Reading a nanobody interface, one candidate at a time

The target is a DUF2325 domain-containing protein, or possibly one domain of it, from an unclassified member of the Sorangiineae. Its binding site spans a helix near the C-terminus, the tail beyond it, and neighbouring strands and loops.

Target sequence: MIKKPRVVFVGGVERVERSLKASGEELGVDVDVHAGHMQGNAGTRLAALVRRADLVILVTGVNSHNAVQTAKKEAARNGTPLQIMKFCGAAVARALIAEVARGAAAA

Starting nanobody: QVQLVESGGGLVQAGGSLRLSCAASGFTENTLSMHWYRQAPGKEREWVAAIYLLIERIHYADSVKGRFTISRDNAKNTVYLQMNSLKPEDTAVYYCNVLAVSEDEPGPTYWGQGTQVTVSS

In silico complex, binder last:
Amino acid sequence: MIKKPRVVFVGGVERVERSLKASGEELGVDVDVHAGHMQGNAGTRLAALVRRADLVILVTGVNSHNAVQTAKKEAARNGTPLQIMKFCGAAVARALIAEVARGAAAA
Amino acid sequence: QVQLVESGGGLVQAGGSLRLSCAASGFTENTLSMHWYRQAPGKEREWVAAIYLLIERIHYADSVKGRFTISRDNAKNTVYLQMNSLKPEDTAVYYCNVLAVSEDEPGPTYWGQGTQVTVSS
């Protein structure tokens, strides 16, 4: 039995975070969103989110170099799958969540 | 531009084996999952097996578990279906299906032309 998968989006989708979390809730996927900003304790939060994730979606076209490198480093340390995309609109993000849900479900 | 080409089908006696291949070319999108479906004459298309790439999961239909194995060659963007212990009820056209995503849009889904598998008793 596969536990509820957790997907973290880094950058690109912060304006639709509530909608993506709702989509995930309907499909049995936990969704976290990090805006990609690294000021204050935001970098520590990014590392924590990546550490607990089953999949990280890293949107490089809208992230700082520091956020991208932090996400890559943490994903590599944890062996967490990392999908890199230059851009990721809301419809694409929802499609990724749906695909994760399908892959996690029993056949 | 995008093409999926299935191969490896043929005529085989019950109990035999075949290995199907699905070669994908022309992709510029990210592939999310790769699937095998089959359709026997007069029946609806039936899902057989899938590889979900994002979370690295493989699933099979109950009717083929233990007999069929799906695998992928990442370097060649090719998916395989190893079919062992074949039965007459496995007779069908087998189709490869790829779900992809571009940076701007969900989908598209691509289908191959199919390859015939015939299992004689």
């Amino acid at each position: 039995m596969i536990k509820k998968p957790r997907v973290v989006f880094v950058g690109g989708v912060e304006r639709v975070e509530r909608s993506l979390k709702a989509s995930g809730e309907e499909l049995g996927v936990d969704v976290d969103v990090h805006a990609g900003h690294m000021q204050g304790n935001a970098g520590t939060r990014l590392a924590a989110l990546v550490r607990r994730a089953d999949l990280v979606i890293l949107v490089t076209g809208v992230n700082s170099h520091n956020a991208v490198q932090t996400a890559k480093k943490e994903a590599a340390r944890n062996g967490t799958p990392l999908q890199i995309m230059k851009f990721c609109g809301a419809a694409v993000a929802r499609a990724l969540i749906a695909e994760v849900a399908r892959g996690a479900a029993a056949a | 531009q995008v093409q999926l080409v299935e191969s490896g089908g043929g005529l085989v006696q019950a109990g035999g084996s075949l290995r199907l291949s699905c070669a994908a070319s022309g992709f510029t999108e990210n592939t999310l999952s790769m699937h095998w479906y089959r359709q026997a004459p007069g029946k609806e298309r039936e899902w057989v097996a899938a590889i979900y790439l994002l979370i690295e999961r493989i699933h099979y239909a109950d009717s083929v578990k233990g007999r069929f194995t799906i695998s992928r060659d990442n370097a060649k963007n090719t998916v395989y279906l190893q079919m062992n212990s074949l039965k007459p009820e496995d007779t069908a056209v087998y189709y490869c299906n790829v779900l992809a995503v571009s940076e701007d849009e969900p989908g598209p889904t691509y289908w191959g032309q199919g390859t015939q598998v015939t299992v004689s008793s």

Numbering runs sequentially along each chain, not by an antibody scheme. All structures and binding outcomes here come from computation, and none is a measurement. Each candidate is built from, and compared with, the working design, meaning the best one so far. Replacements are always in the nanobody, whose binding loops are CDR1, CDR2 and CDR3.

What happens when we change Glu56 to Arg in CDR2?

Prediction: The replacement is beneficial and enters the working design. Glutamate only grazes the target's Pro81, whereas arginine rests against it and hydrogen bonds to the backbone of target Gly79. Either the longer reach or the removal of a negative charge could account for the gain.

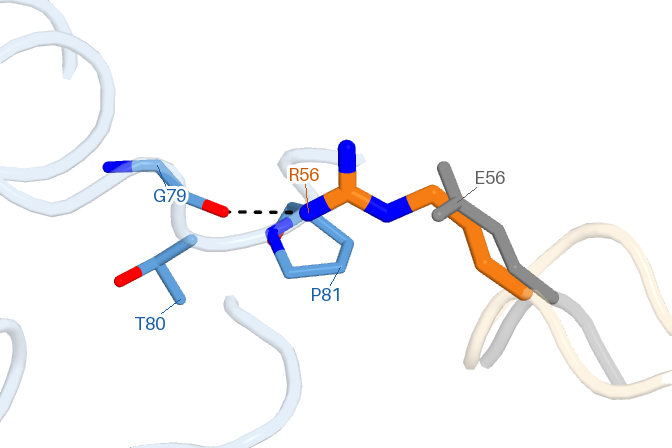
Glu56 to Arg beside target Gly79, Thr80 and Pro81, with the old side chain gray, the new one orange and target residues blue. These views use one predicted model apiece and draw its polar contacts as dashes; the text counts only contacts that most of the models share.

How does Leu32 to Lys, in CDR1, fare?

Prediction: It is strongly deleterious, and the complex cannot be modelled reliably. Leucine lies against the target's Leu96 and Glu99. Lysine might seem a partner for that glutamate, but its charge probably suits the hydrophobic Leu96 poorly.

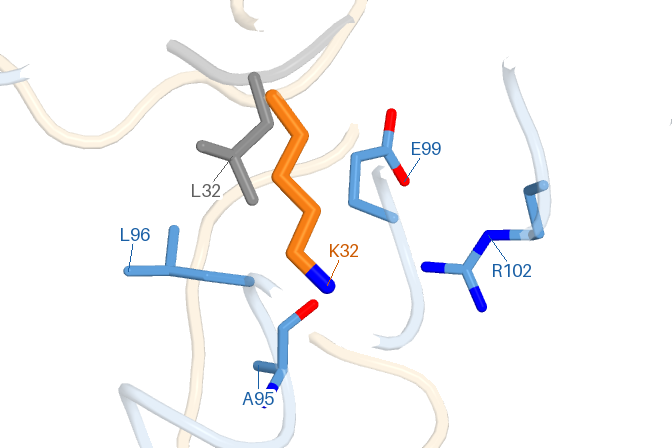
Leu32 to Lys, overlaid on the earlier pose, with target Ala95, Leu96, Glu99 and Arg102.

And next door, Ser33 to Asp?

Prediction: This candidate binds far worse, with no dependable placement on the target. Serine hydrogen bonds to the target's Glu99. Aspartate would put one negative charge against another, a likely source of repulsion.

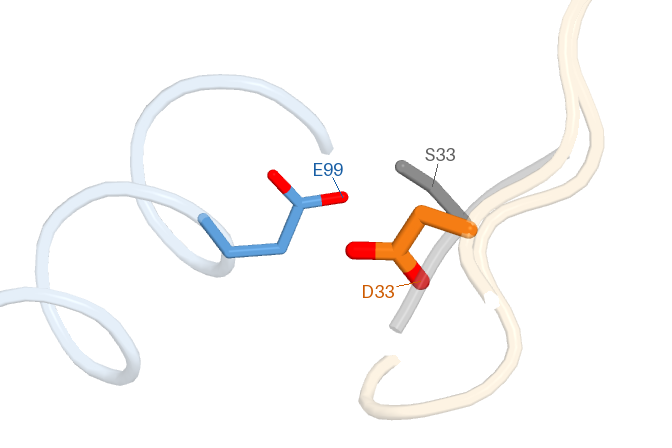
Ser33 to Asp, overlaid on the earlier pose, with target Glu99.

Suppose we combine Ser33 to Arg with Arg56 to Tyr?

Prediction: The pair brings a large loss and an uncertain binding mode. The bonds from Ser33 to target Glu99 and from Arg56 to target Gly79 are both at stake. Arginine complements Glu99 in charge but may be too long for a serine's place, though neither replacement is tested alone.

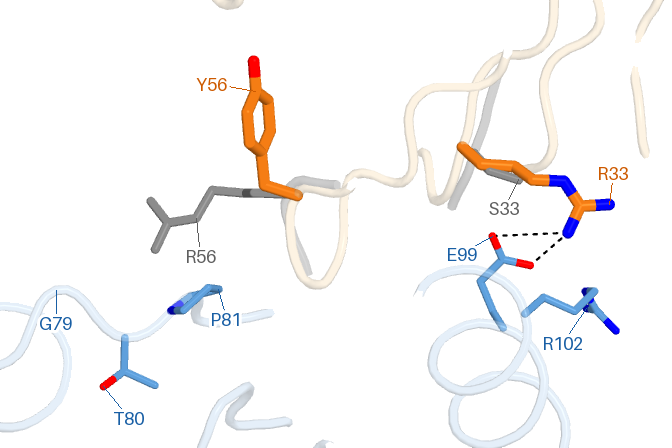
Ser33 to Arg and Arg56 to Tyr with target Gly79, Thr80, Pro81, Glu99 and Arg102.

What of Arg57 to Ile in CDR2?

Prediction: It underperforms badly in silico, leaving no trustworthy complex. Arginine touches the target's Ile2. A short, branched side chain may not reach as far, but so modest a contact hardly explains so large a loss.

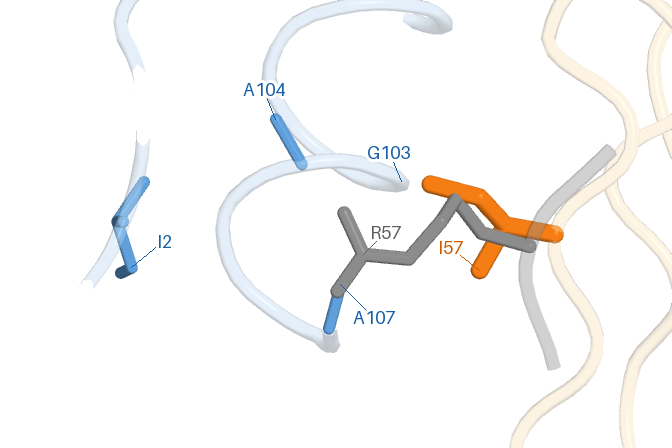
Arg57 to Ile with target Ile2, Gly103, Ala104 and Ala107.

Where do Leu32 to Phe and Arg56 to Ser take us together?

Prediction: Binding is much worse, and the nanobody's position is unresolved. Phenylalanine puts a rigid ring where leucine meets target Leu96 and Glu99, while serine lacks arginine's reach toward target Gly79 and Pro81. Either could be responsible.

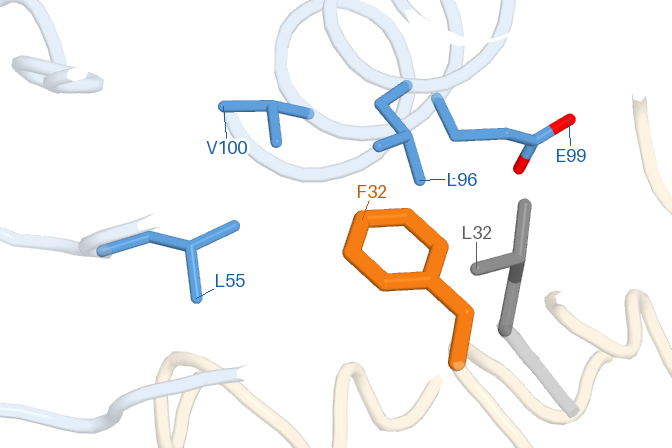
Leu32 to Phe with target Leu55, Leu96, Glu99 and Val100.

Turning to CDR3, what does Glu105 to Trp do?

Prediction: It causes a large loss, with no reliable fit. Glutamate merely brushes the target's Val92, so its contacts offer little explanation. A bulky ring may disturb the loop, whose neighbouring Pro106 sits on target Ala91, Val92 and Ala95.

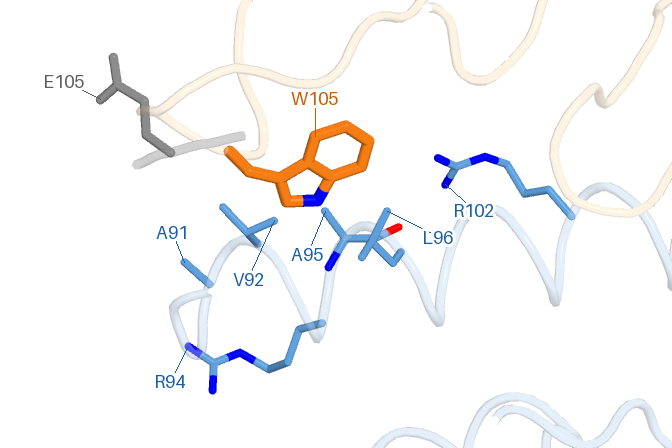
Glu105 to Trp, overlaid on the earlier pose, with target Ala91, Val92, Arg94, Ala95, Leu96 and Arg102.

Back in CDR2, how about His59 to Asp?

Prediction: The change is strongly deleterious, and no convincing complex forms in the model. Histidine hydrogen bonds to the backbone of target Gly103 and lies against that residue, Ala106 and Ala107. Aspartate lacks both the ring and a hydrogen to donate, probably a poor match for the exposed carbonyls at a helix end.

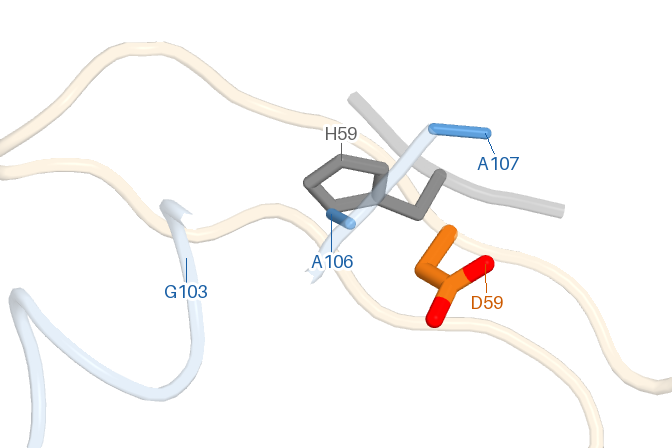
His59 to Asp with target Gly103, Ala106 and Ala107.

What if the only change is Leu32 to Tyr?

Prediction: This candidate binds far worse. Tyrosine keeps leucine's contacts with target Leu96 and Glu99 and even adds Gln83, so touching more does not mean fitting better. Taken with lysine and phenylalanine, it suggests a place suited to a compact aliphatic side chain.

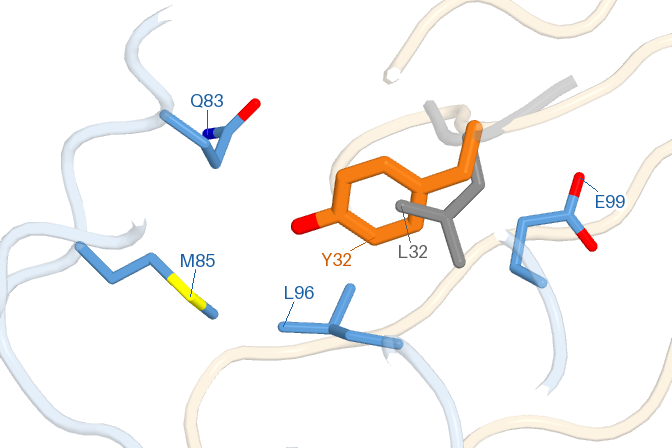
Leu32 to Tyr with target Gln83, Met85, Leu96 and Glu99.

How do Ser33 to Trp and, in CDR3, Glu103 to Lys perform as a pair?

Prediction: They underperform severely in silico, and the docking is uncertain. Tryptophan may crowd the spot where serine bonds to target Glu99. The nanobody's Glu103 lies against target Lys86 and Phe87, where a lysine would bring like charges together. The two effects cannot be separated.

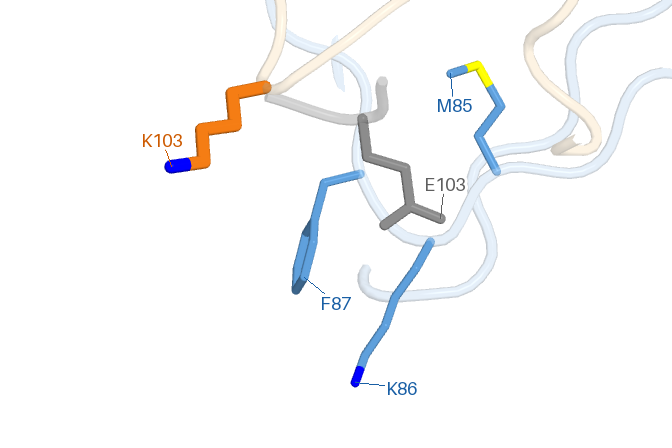
Glu103 to Lys, overlaid on the earlier pose, with target Met85, Lys86 and Phe87.

What follows from Leu54 to Met in CDR2?

Prediction: The result is a large loss. Leucine nestles among the target's Leu55, Gln83, Glu99 and Val100, bridging strands and helix. Methionine keeps only Leu55 of these and picks up Leu96. Both side chains are hydrophobic, so leucine's branched shape seems to be what counts.

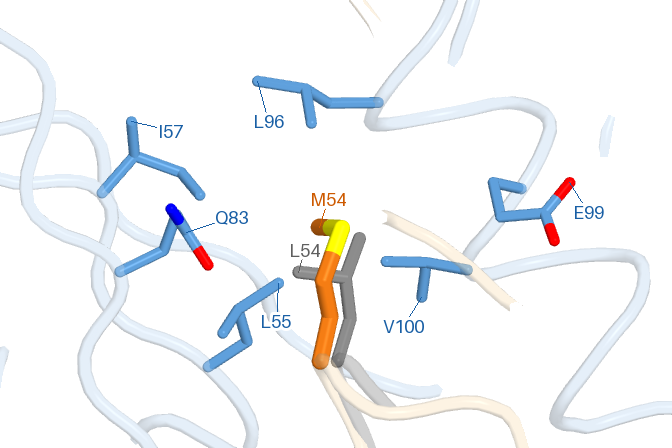
Leu54 to Met with target Leu55, Ile57, Gln83, Leu96, Glu99 and Val100.

Now, what about Asn30 to Lys in CDR1 with Asp104 to Tyr in CDR3?

Prediction: The pair binds better and is carried into the working design. Asparagine hydrogen bonds to target Gln83, while lysine stretches along Gln83 and Met85 and bonds to the backbone of Ile84. Aspartate scarcely reaches target Val92, while tyrosine meets Phe87, a natural partner for an aromatic ring. The nanobody's Leu54 also gains contact with target Leu96. Neither replacement can take the credit alone.

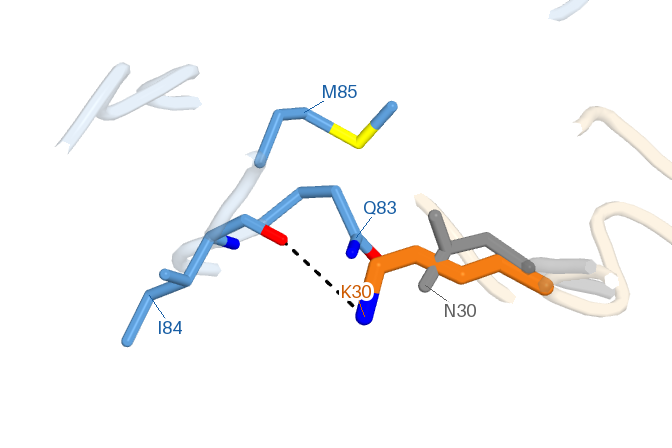
Asn30 to Lys with target Gln83, Ile84 and Met85.

From there, what does Lys30 to Ile change?

Prediction: It is neutral, so lysine stays. Isoleucine still covers target Gln83 and Met85 but gives up the bond to Ile84. The nanobody's framework Trp47 gains target Ala107, while its Leu54 loses target Leu96 and Glu99. Lysine's charge and hydrogen bond appear dispensable.

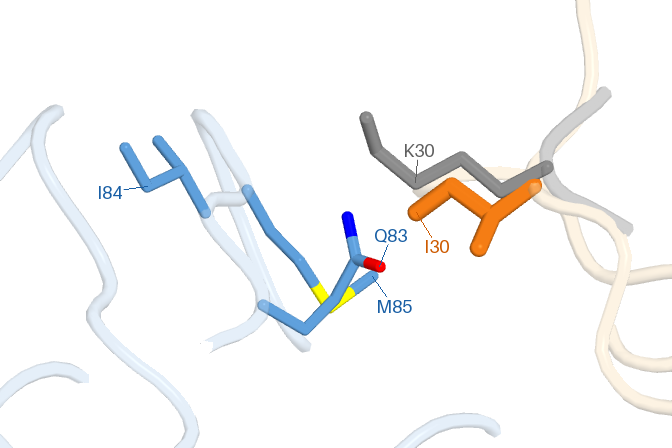
Lys30 to Ile with target Gln83, Ile84 and Met85.

How does CDR2 respond to Tyr52 to Gln plus Ile55 to Trp?

Prediction: The combination is strongly deleterious and yields no credible arrangement. Tyr52 lies over target Glu99, Arg102 and Gly103, and Ile55 over Val100, Gly103 and Ala104. Small target residues allow a close approach, which losing one ring or forcing in another could spoil.

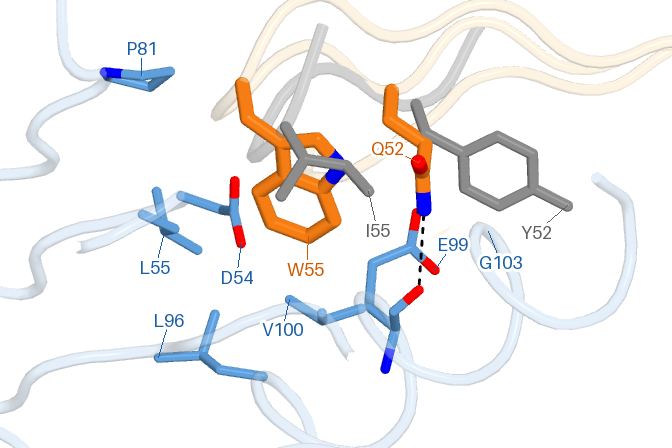
Ile55 to Trp and Tyr52 to Gln with target Asp54, Leu55, Pro81, Leu96, Glu99, Val100 and Gly103.

What is the effect of Arg56 to Leu?

Prediction: Binding is about the same, and arginine is retained. Leucine gives up target Gly79 and Pro81 and finds no lasting partner. The nanobody's Ile55 trades target Gly103 and Ala104 for Asp54 and Leu55, and its His59 stops resting on Gly103. Arginine's earlier gain may therefore owe more to removing glutamate than to its own hydrogen bond.

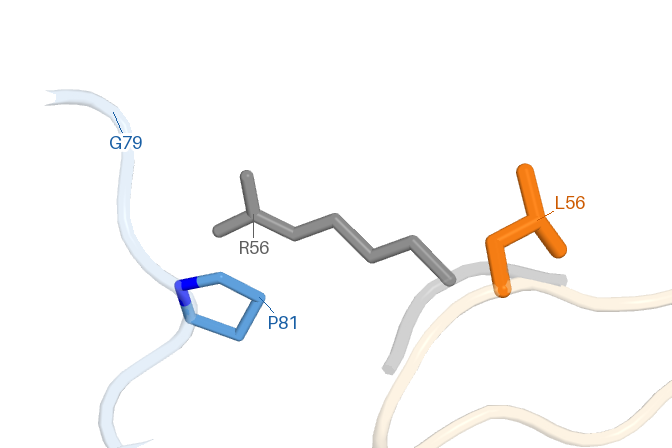
Arg56 to Leu with target Gly79 and Pro81.

And Leu99 to Glu, in CDR3?

Prediction: This is neutral and is not adopted. Leucine only skims the target's Glu99 and Arg102, and the new glutamate holds no persistent contact. The nanobody's Leu54 loses touch with target Leu96, and its His59 rests less on target Gly103. The position seems peripheral enough to tolerate a charge.

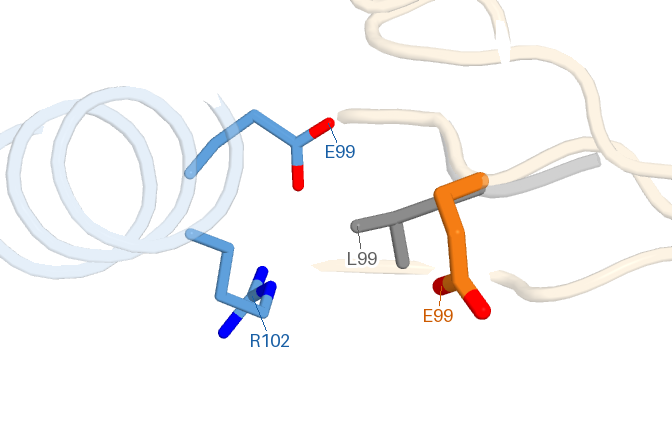
Leu99 to Glu with target Glu99 and Arg102.

What comes of Glu103 to Asp?

Prediction: It outperforms the working design in silico and takes its place. Glutamate here touches only target Lys86, whereas aspartate hydrogen bonds to that residue's backbone and contacts both Lys86 and Phe87. The charge is unchanged, so the shorter side chain probably positions it better. The gain comes although the nanobody's Leu54 lets go of target Leu96.

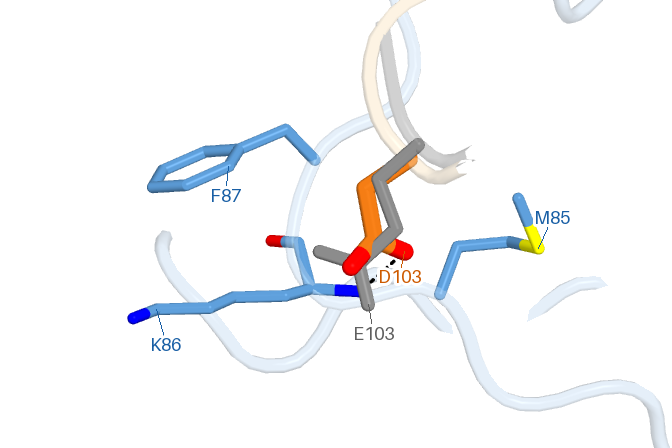
Glu103 to Asp with target Met85, Lys86 and Phe87.

What should we expect from His59 to Tyr with Asp103 to Gly?

Prediction: Binding is far worse, without a reliable model of the complex. Histidine now bonds to the backbone of target Gly103 and Ala105 and touches Ala107, a geometry that the longer tyrosine may not match. Glycine removes the side chain that engages target Lys86 and Phe87. Either change could be costly.

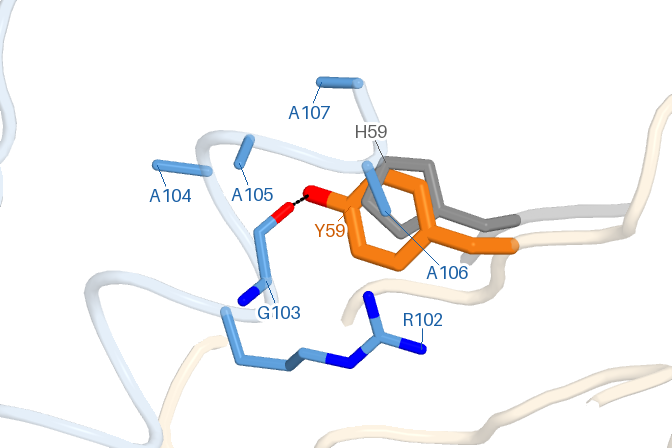
His59 to Tyr with target Arg102, Gly103, Ala104, Ala105, Ala106 and Ala107.

How does His59 to Met fare alongside Val101 to Asp in CDR3?

Prediction: Together they give a large loss and an unsettled binding mode. Methionine cannot reproduce histidine's bonds to the target backbone, and aspartate puts a charge where valine meets the target's hydrophobic Val92. The loss cannot be assigned to just one of them.

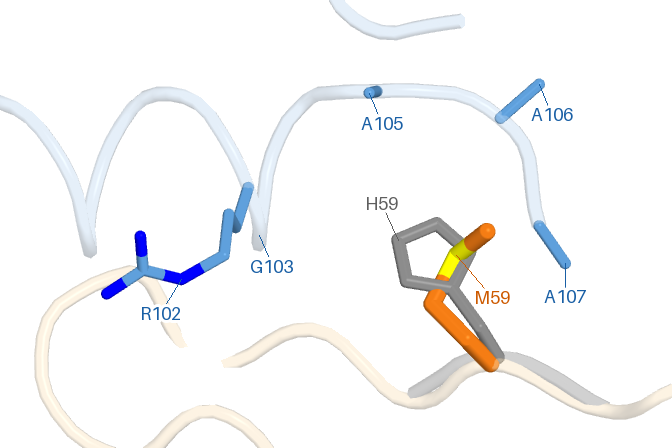
His59 to Met, overlaid on the earlier pose, with target Arg102, Gly103, Ala105, Ala106 and Ala107.

The best design overall carries Asn30 to Lys, Glu56 to Arg, Glu103 to Asp and Asp104 to Tyr. It is predicted to bind far better than the starting nanobody, and its interface is modelled with confidence.

Best design: QVQLVESGGGLVQAGGSLRLSCAASGFTEKTLSMHWYRQAPGKEREWVAAIYLLIRRIHYADSVKGRFTISRDNAKNTVYLQMNSLKPEDTAVYYCNVLAVSDYEPGPTYWGQGTQVTVSS

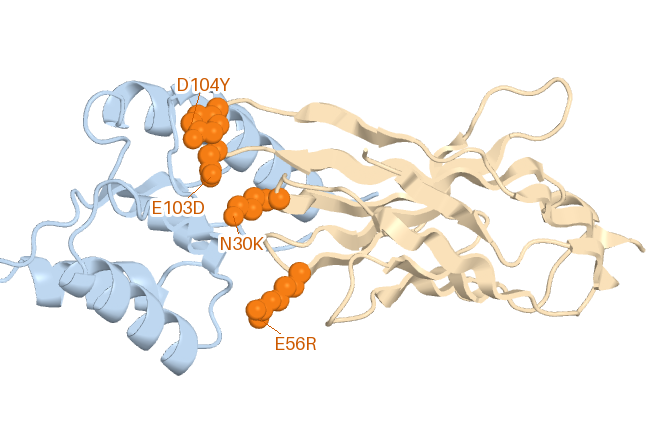
The whole final complex, with the target pale blue, the nanobody pale orange and side chains that differ from the start as orange spheres.

So what does this target want? Along its helix and adjoining strands, the predictions favor keeping the nanobody's close fit: branched leucines at 32 and 54, a small hydrogen bond donor at 33 for target Glu99, and histidine at 59 for the backbone at the helix end. Arg57 is also worth keeping, though its contacts do not show why. Tyr52, Ile55, Val101 and Pro106 cover more of the helix, but none is varied on its own.

The predicted gains lie around that core. They favor a short acid at 103 for target Lys86 and, as a pair, tyrosine at 104 against target Phe87 with lysine or isoleucine at 30 against target Met85. At 56, arginine is preferred to glutamate, and leucine does about as well.

The predictions argue against a charge or an aromatic ring at 32, an acid at 33 or 59, methionine at 54, isoleucine at 57 and tryptophan at 105. Bulky side chains at 33 also look risky, although they appear only alongside other replacements.